User: The target is a DNA-binding MarR family transcriptional regulator from Bacillota.

Target sequence: MNSSQAILLSHIYQSIEEHIEINRKYLEKTMALSGPSVTNLLNGLEKSGFITRSSNPDDGRNLRIDLTAKAKQFLSERSDAFSKSEELITQGMSDAEKAMFASLLTRAFENVEKQPPK

Starting binder: MSTLLELIVISLKAMNSKNPELRELGNSVLVALLEAMIKSVKYSDEDIDYVFVRVEKPAKKEGIDPDVVDGAEETFKRLARR

A model of the two together, with the target as the first chain:
């Protein structure tokens, strides 16, 4: 699987997790890709067994896209590296401390932004 | 959104600033985060691609230039290959 296919597959996964209805126009817009490019990537993902496509009986223009078990395993394996990094970096931090970390970094950057240029 | 992902996006937003000192500081913080991630776990190019798929939507919501995001992904891949 090439990088463009992996990027599209991950985008589909996130869209499904957010309960967003996926159609060709949505993918073209959100991925900044032409229709033929989206078609080629979807065809490749389906041929490789990462997605299935079915017709929406109410709207033949909108295809239902589902992730296969193969895709879910592939994405799970890829997320392991990031999850391990996060566990290590935030080890011993409570949920409140993690939220404070992000908030304090934001505030530090805002303080720098307010300073006039030298 | 996970804390680590949030920190990456906060750093990218700083790198998108009109203030050159903030851009430089944001880049330094991002590089430090990426190096800590690479030290803890081995990242393939596909692992890095997946991180940046998760970055895409929050970065767009924050108005971050896609070129800044793309540059950060290339930096991550370059650091991971060292």
């Amino acid at each position: 699987m090439n990088s463009s296919q992996a990027i599209l597959l991950s985008h589909i996964y996130q869209s499904i997790e957010e309960h967003i209805e996926i159609n060709r126009k949505y993918l073209e817009k959100t991925m900044a890709l032409s229709g033929p490019s989206v078609t080629n990537l979807l065809n490749g993902l389906e041929k490789s067994g990462f997605i299935t496509r079915s017709s929406n009986p109410d709207d033949g223009r909108n295809l239902r896209i589902d992730l296969t078990a193969k895709a879910k395993q592939f994405l799970s394996e890829r997320s392991d590296a990031f999850s391990k990094s996060e566990e290590l970096i935030t080890q011993g931090m409570s949920d409140a401390e993690k939220a404070m970390f992000a908030s304090l970094l934001t505030r530090a950057f805002e303080n720098v932004e307010k300073q006039p240029p030298k | 959104m996970s804390t680590l992902l949030e920190l990456i996006v906060i750093s990218l937003k700083a790198m998108n600033s009109k203030n050159p000192e903030l851009r430089e500081l944001g880049n330094s913080v991002l590089v430090a985060l990426l190096e800590a991630m690479i030290k803890s776990v081995k990242y393939s190019d596909e692992d890095i691609d997946y991180v940046f798929v998760r970055v895409e939507k929050p970065a767009k919501k924050e108005g971050i230039d896609p070129d800044v995001v793309d540059g950060a992904e290339e930096t991550f891949k370059r650091l991971a290959r060292r």

All structures and binding effects here are model predictions, not experimental findings.

The first candidate swaps binder residues L4→V, A14→I and L22→Y. What happens?

Expert: Predicted affinity falls sharply, so the starting design remains the running best. In helix 1, the shorter V4 loses target S85, while I14 meets target F109 just as alanine did. In helix 2, Y22 gains a hydrogen bond to the target's V112 backbone but leaves F109. Thinner packing may be the cost.

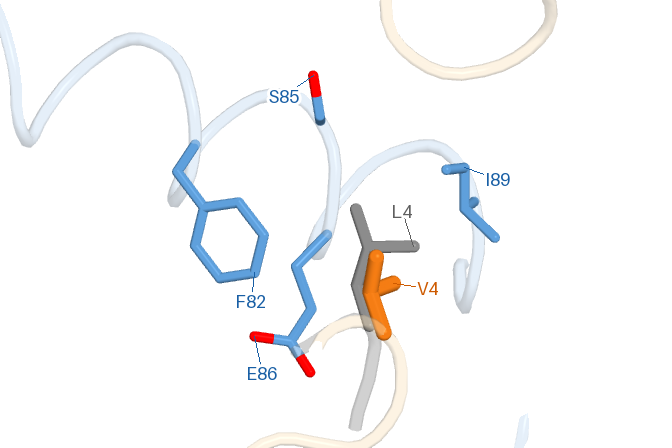
Binder swap L4→V beside target F82, S85, E86 and I89, with the old side chain gray, the new one orange and target residues blue. In every panel, a dashed line is a polar contact in that particular model; the text counts only contacts that most of the models share.

User: What about T3→W and S40→A?

Expert: This is expected to be a stronger binder and becomes the running best. W3 keeps threonine's contacts and spreads its ring over target I89, T90 and F101. A40, in helix 2, trades a hydrogen bond to target S85 for packing against it. Either swap could supply the gain.

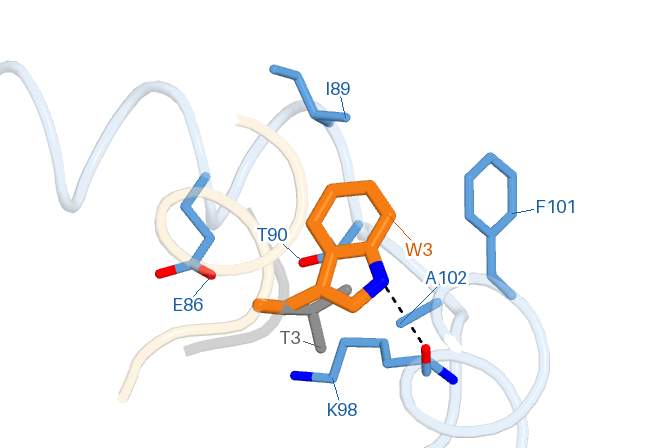
T3→W beside target E86, I89, T90, K98, F101 and A102.

User: Next are L7→G, E21→I and E46→M.

Expert: Predicted affinity falls, and the swaps are dropped. Glycine removes the helix 1 side chain that rested on target F101 and A102, and may loosen the helix. I21 gives up contact with target K118. M46 gains target F74 and R78, apparently too little to compensate.

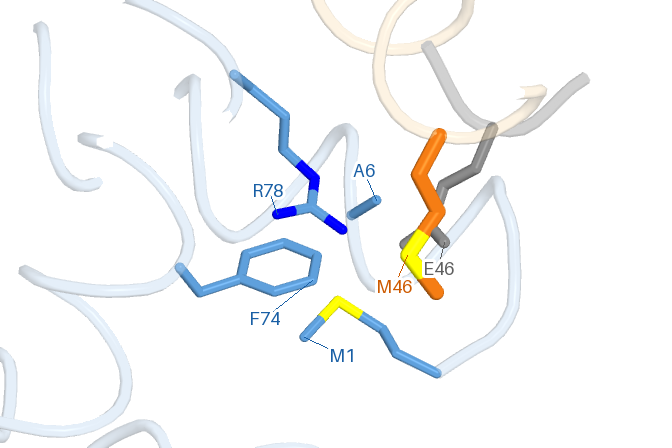
E46→M beside target M1, A6, F74 and R78.

User: How do L22→I and E56→R fare?

Expert: The pair makes a weaker predicted binder, so the running best stands. I22 retains target V112 and E113 but loses F109. In helix 3, E56 only grazed the target and R56 finds no lasting partner. These contacts don't settle which swap matters.

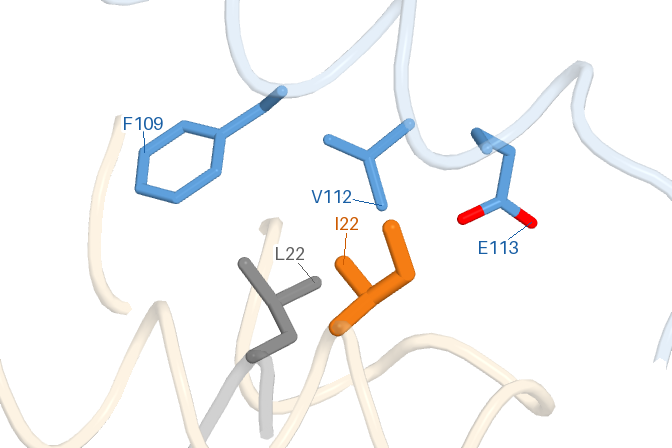
L22→I beside target F109, V112 and E113.

User: And W3→T with E46→S and D47→A?

Expert: Predicted affinity rises, giving a new running best. Restoring T3 sheds the ring's extra packing, although binder L4 regains target S85 and I89. In helix 3, S46 touches target F74 and hydrogen-bonds to R78, while A47 shifts from target A81 to R78. Small side chains may let this helix sit closer.

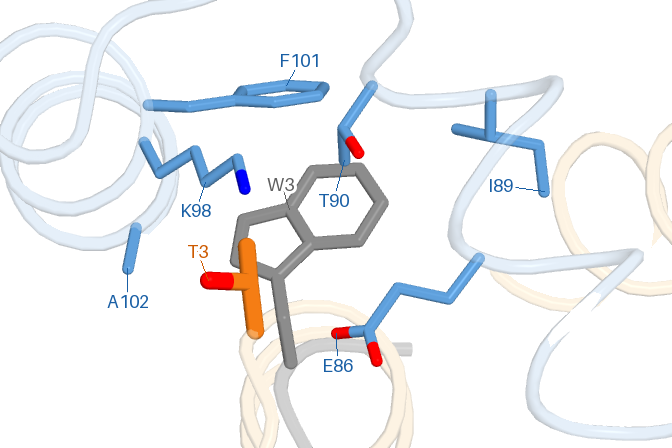
W3→T beside target E86, I89, T90, K98, F101 and A102.

User: What follows from A36→G, Y50→W and R54→Q?

Expert: A stronger binder is expected, and all three carry forward. W50, in helix 3, keeps target R78 and S79 and exchanges Y13 and L75 for F82, plausibly a good partner for its broad aromatic ring. G36 loosens contact with target I89, and Q54, like arginine, only brushes target Q14. Binder N19 and P20 also engage the target's tail, so the credit is uncertain.

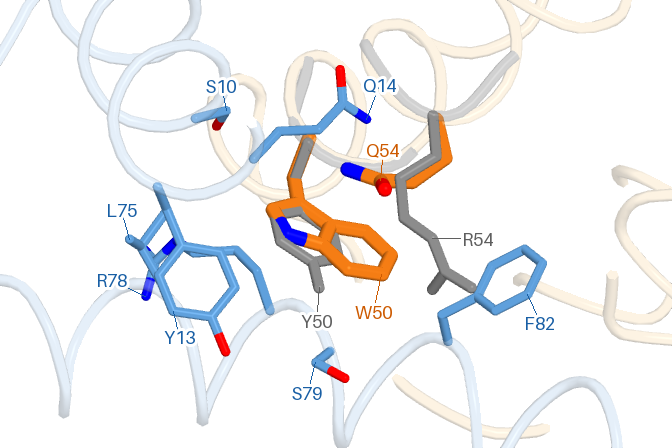
Y50→W and R54→Q beside target S10, Y13, Q14, L75, R78, S79 and F82.

User: Now M37→Q, V41→M and W50→L?

Expert: Predicted affinity drops steeply, and none is kept. Both Q37, in helix 2, and L50 lose target F82, while M41 in the loop adds target K84. Taking two hydrophobic partners from that phenylalanine is a likely cause.

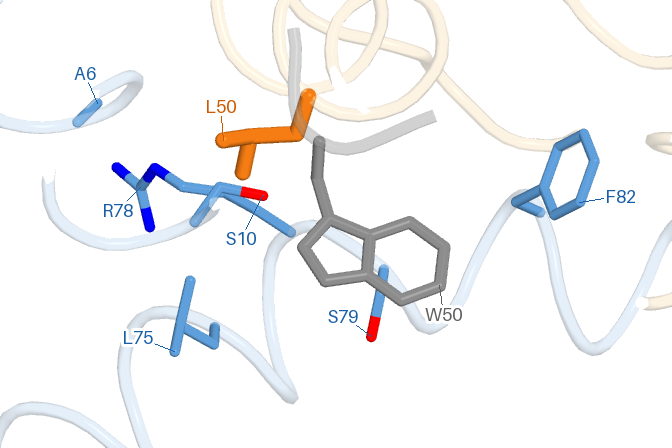
W50→L beside target A6, S10, L75, R78, S79 and F82.

User: What do L25→S, G36→I and D49→L do?

Expert: They give a much weaker predicted binder and are discarded. In helix 2, the small, polar S25 hardly reaches target F109, where leucine packed, though I36 gains target I89. In helix 3, L49 still touches target S3 and I7 but cannot make aspartate's hydrogen bond to S3. Both losses may contribute.

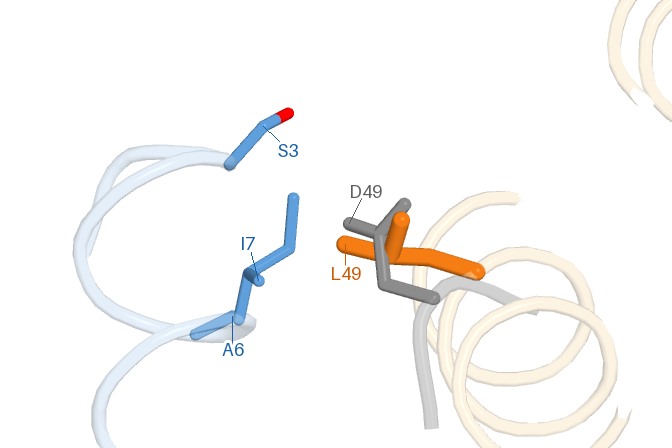
D49→L beside target S3, A6 and I7.

User: Consider I8→V and Y43→R.

Expert: The fall in predicted affinity is large, leaving the running best in place. Loop residue Y43 hydrogen-bonded to target S85 and the A81 backbone. R43 abandons both for a salt bridge with target E77, bringing its positive charge near target R78. That probably matters more than V8 losing a faint contact with target F82.

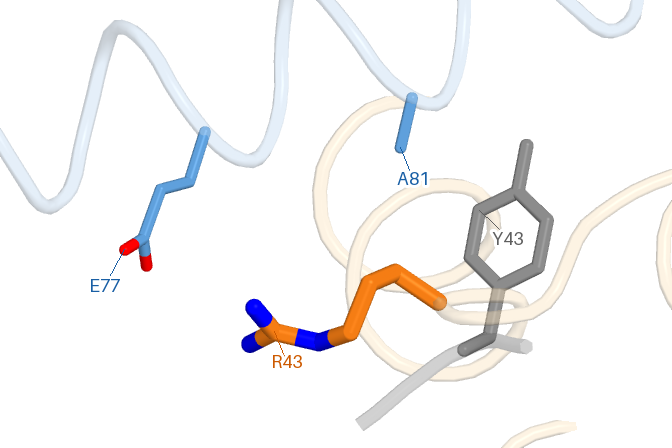
Y43→R beside target E77 and A81, with the old binder laid onto the new pose.

User: How about L5→F, L7→Q and E56→K?

Expert: Expect a weaker binder, so these are set aside. F5 still meets target F82, and Q7 still meets target F101 and A102, though a polar amide probably suits that nonpolar patch less. K56 loses the hydrogen bond that E56 makes to target H11 in the running best.

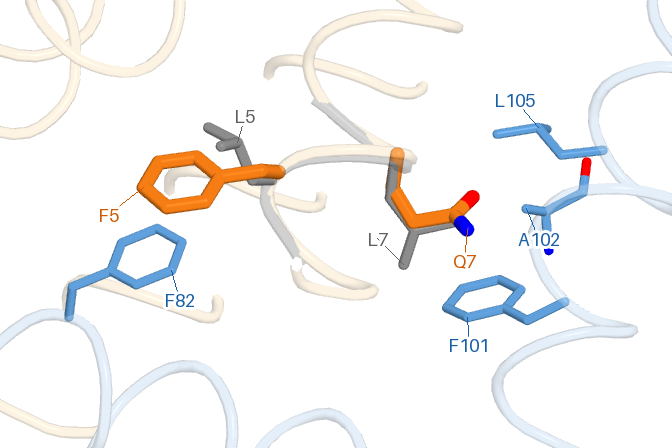
L7→Q and L5→F beside target F82, F101, A102 and L105.

User: And L7→F, A14→N and E56→S?

Expert: Predicted affinity falls, and the running best holds. The larger F7 gains no partners over leucine, N14 puts a polar group against target F109, and S56 loses the bond to target H11. That loss is shared with the previous candidate and may explain part of both results.

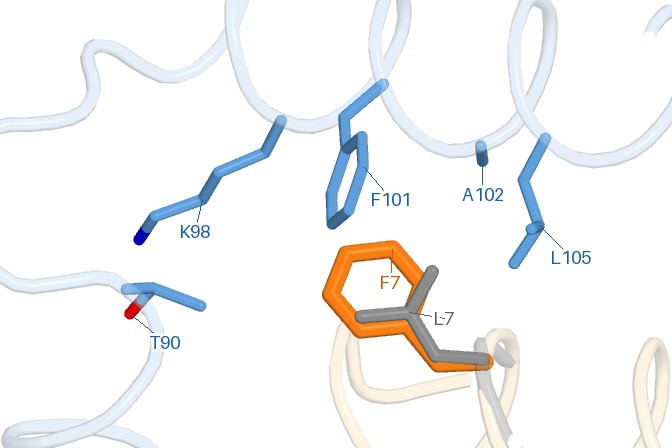
L7→F beside target T90, K98, F101, A102 and L105.

User: What comes of I10→L, M37→H and A40→V?

Expert: This candidate is expected to be a far weaker binder and is dropped. In helix 1, L10 keeps target A102 but loses L105 and F109. H37 retains target F82 and S85, while V40 moves from target L88 toward A81 and K84. Binder L4 and Y43 each lose a hydrogen bond, suggesting that the altered shapes disturb the wider fit.

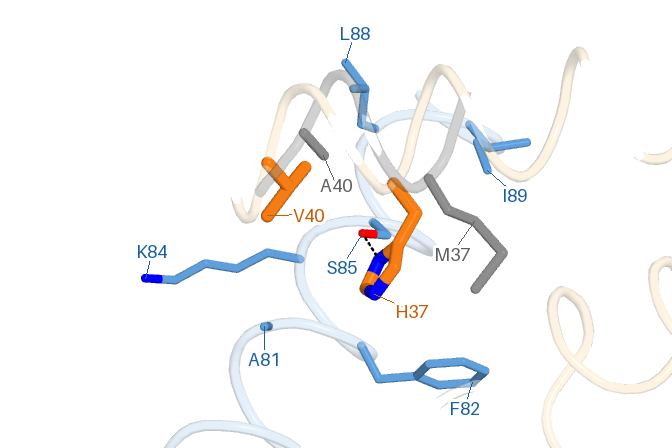
M37→H and A40→V beside target A81, F82, K84, S85, L88 and I89.

User: Next, Y43→F with D49→V?

Expert: Predicted affinity goes down, so neither stays. F43 packs against target A81, F82 and S85 but, lacking the hydroxyl, makes neither of tyrosine's hydrogen bonds. V49 loses the bond to target S3. Added nonpolar contact seems a poor substitute for these polar links.

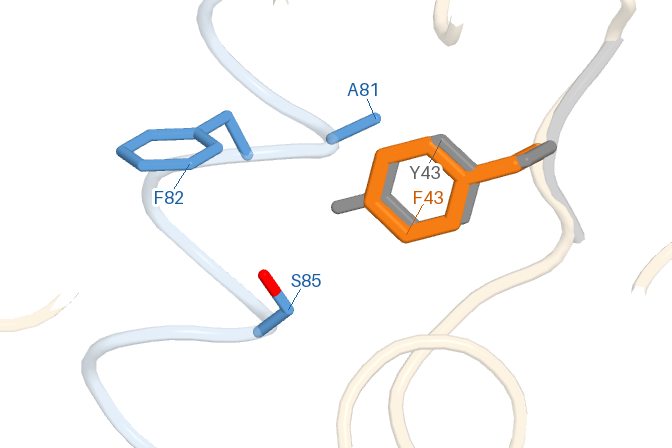
Y43→F beside target A81, F82 and S85.

User: What about E21→P, L22→V and D49→K?

Expert: A much weaker binder is predicted, and the running best is unchanged. P21 loses glutamate's slight contact with the target's tail, and V22 loses target F109. K49 still hydrogen-bonds to target S3 but leaves I7 and reverses the charge. The contacts alone don't explain so large a fall.

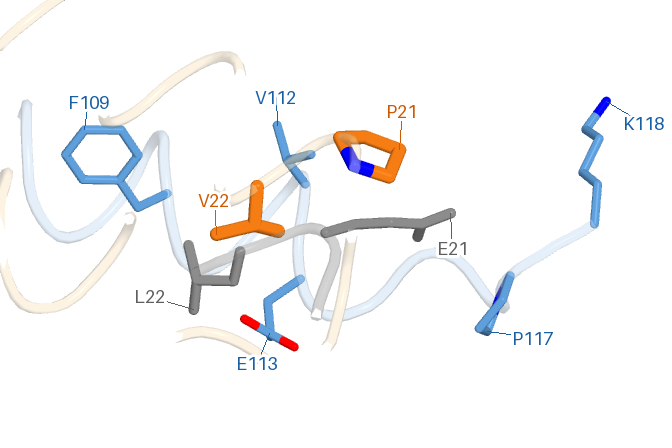
L22→V and E21→P beside target F109, V112, E113, P117 and K118.

User: And L4→Y, E6→Q and D49→P?

Expert: Predicted affinity falls heavily, and the swaps are rejected. The model cannot place this binder reliably, so its contacts are unknown. Tyrosine might crowd leucine's site among target F82, S85, E86 and I89, or proline might distort helix 3. Whether Q6 keeps glutamate's contact with target A102 is unclear.

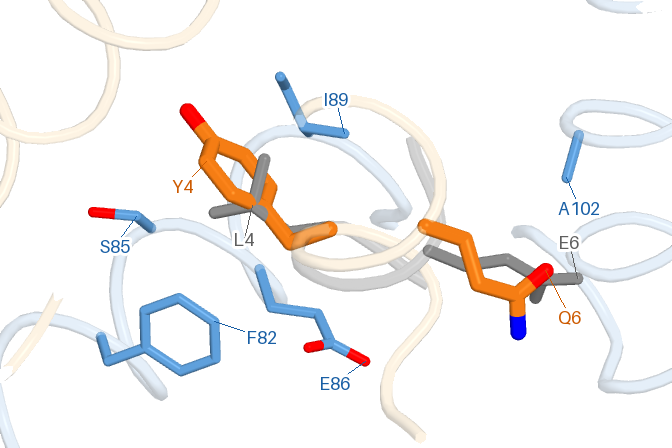
L4→Y and E6→Q beside target F82, S85, E86, I89 and A102.

User: How do D45→T and D49→Y compare?

Expert: They yield a weaker predicted binder and aren't kept. T45, in helix 3, loses only a glancing contact with target S3. Y49 packs on target S3 and I7, but the hydrogen bonds to S3 from binder positions 49 and 77 both disappear, which may account for the decline.

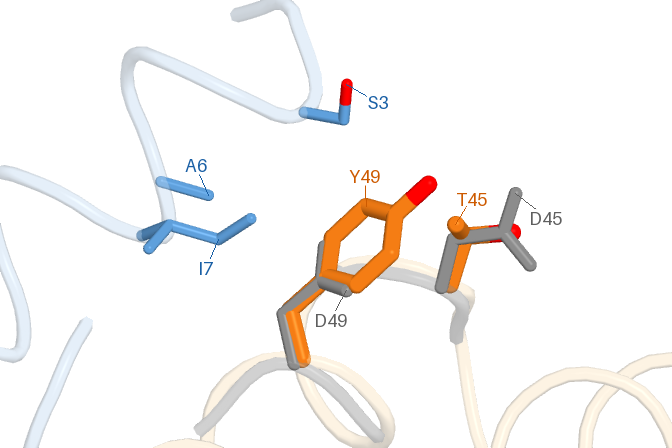
D49→Y and D45→T beside target S3, A6 and I7.

User: What happens with L22→V and D45→E?

Expert: Predicted affinity is about unchanged, and the running best stays. E45 has no stable target contact. V22 again loses target F109, while binder S17 gains a hydrogen bond to target E113. Valine thus seems tolerable, pointing to P21 or K49 as the likelier cause of the earlier fall.

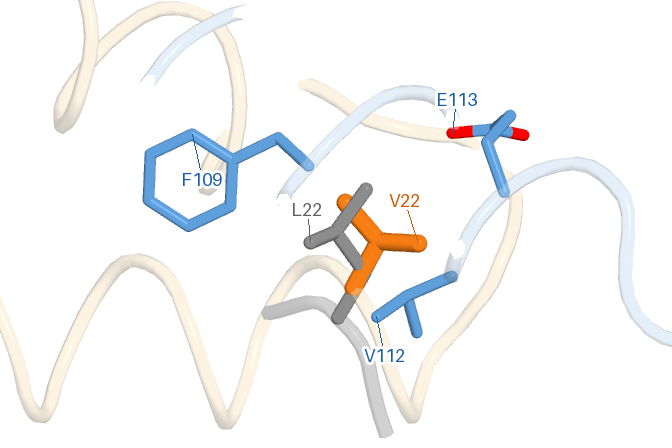
L22→V beside target F109, V112 and E113.

User: Which design is best overall, and what does this target want?

Expert: The best carries A36→G, S40→A, E46→S, D47→A, Y50→W and R54→Q, and is expected to be a far stronger binder than the start.

Final binder: MSTLLELIVISLKAMNSKNPELRELGNSVLVALLEGMIKAVKYSDSAIDWVFVQVEKPAKKEGIDPDVVDGAEETFKRLARR

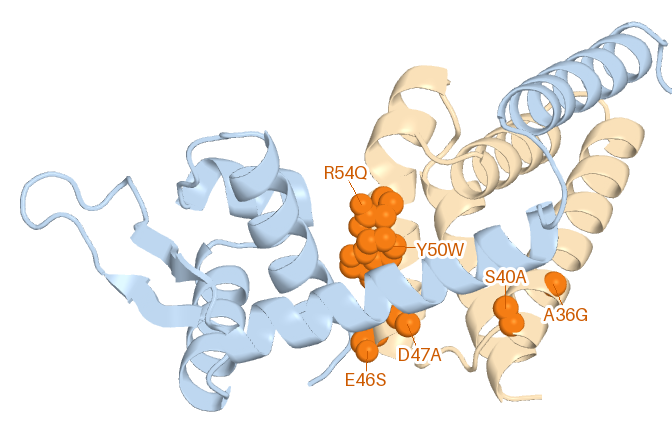
The final complex, with the target pale blue, the binder pale orange and side chains differing from the start as orange spheres.

The predictions favor hydrophobic cover on two target patches. Binder L4, L5, M37, V51 and W50 surround target F82, while binder L7, I10, A14 and L25 cover the stretch from target F101 to F109. They also favor small side chains at binder 40, 46 and 47, and polar links from binder Y43 to target A81 and S85, binder D49 to target S3, and binder E56 to target H11. Binder positions 3, 22 and 45 appear more flexible.

Because swaps came in groups, individual preferences remain inferences. The predictions argue against shrinking the hydrophobic anchors or making them polar, reshaping L4 or I10, replacing Y43 or D49, and placing positive charge beside target R78.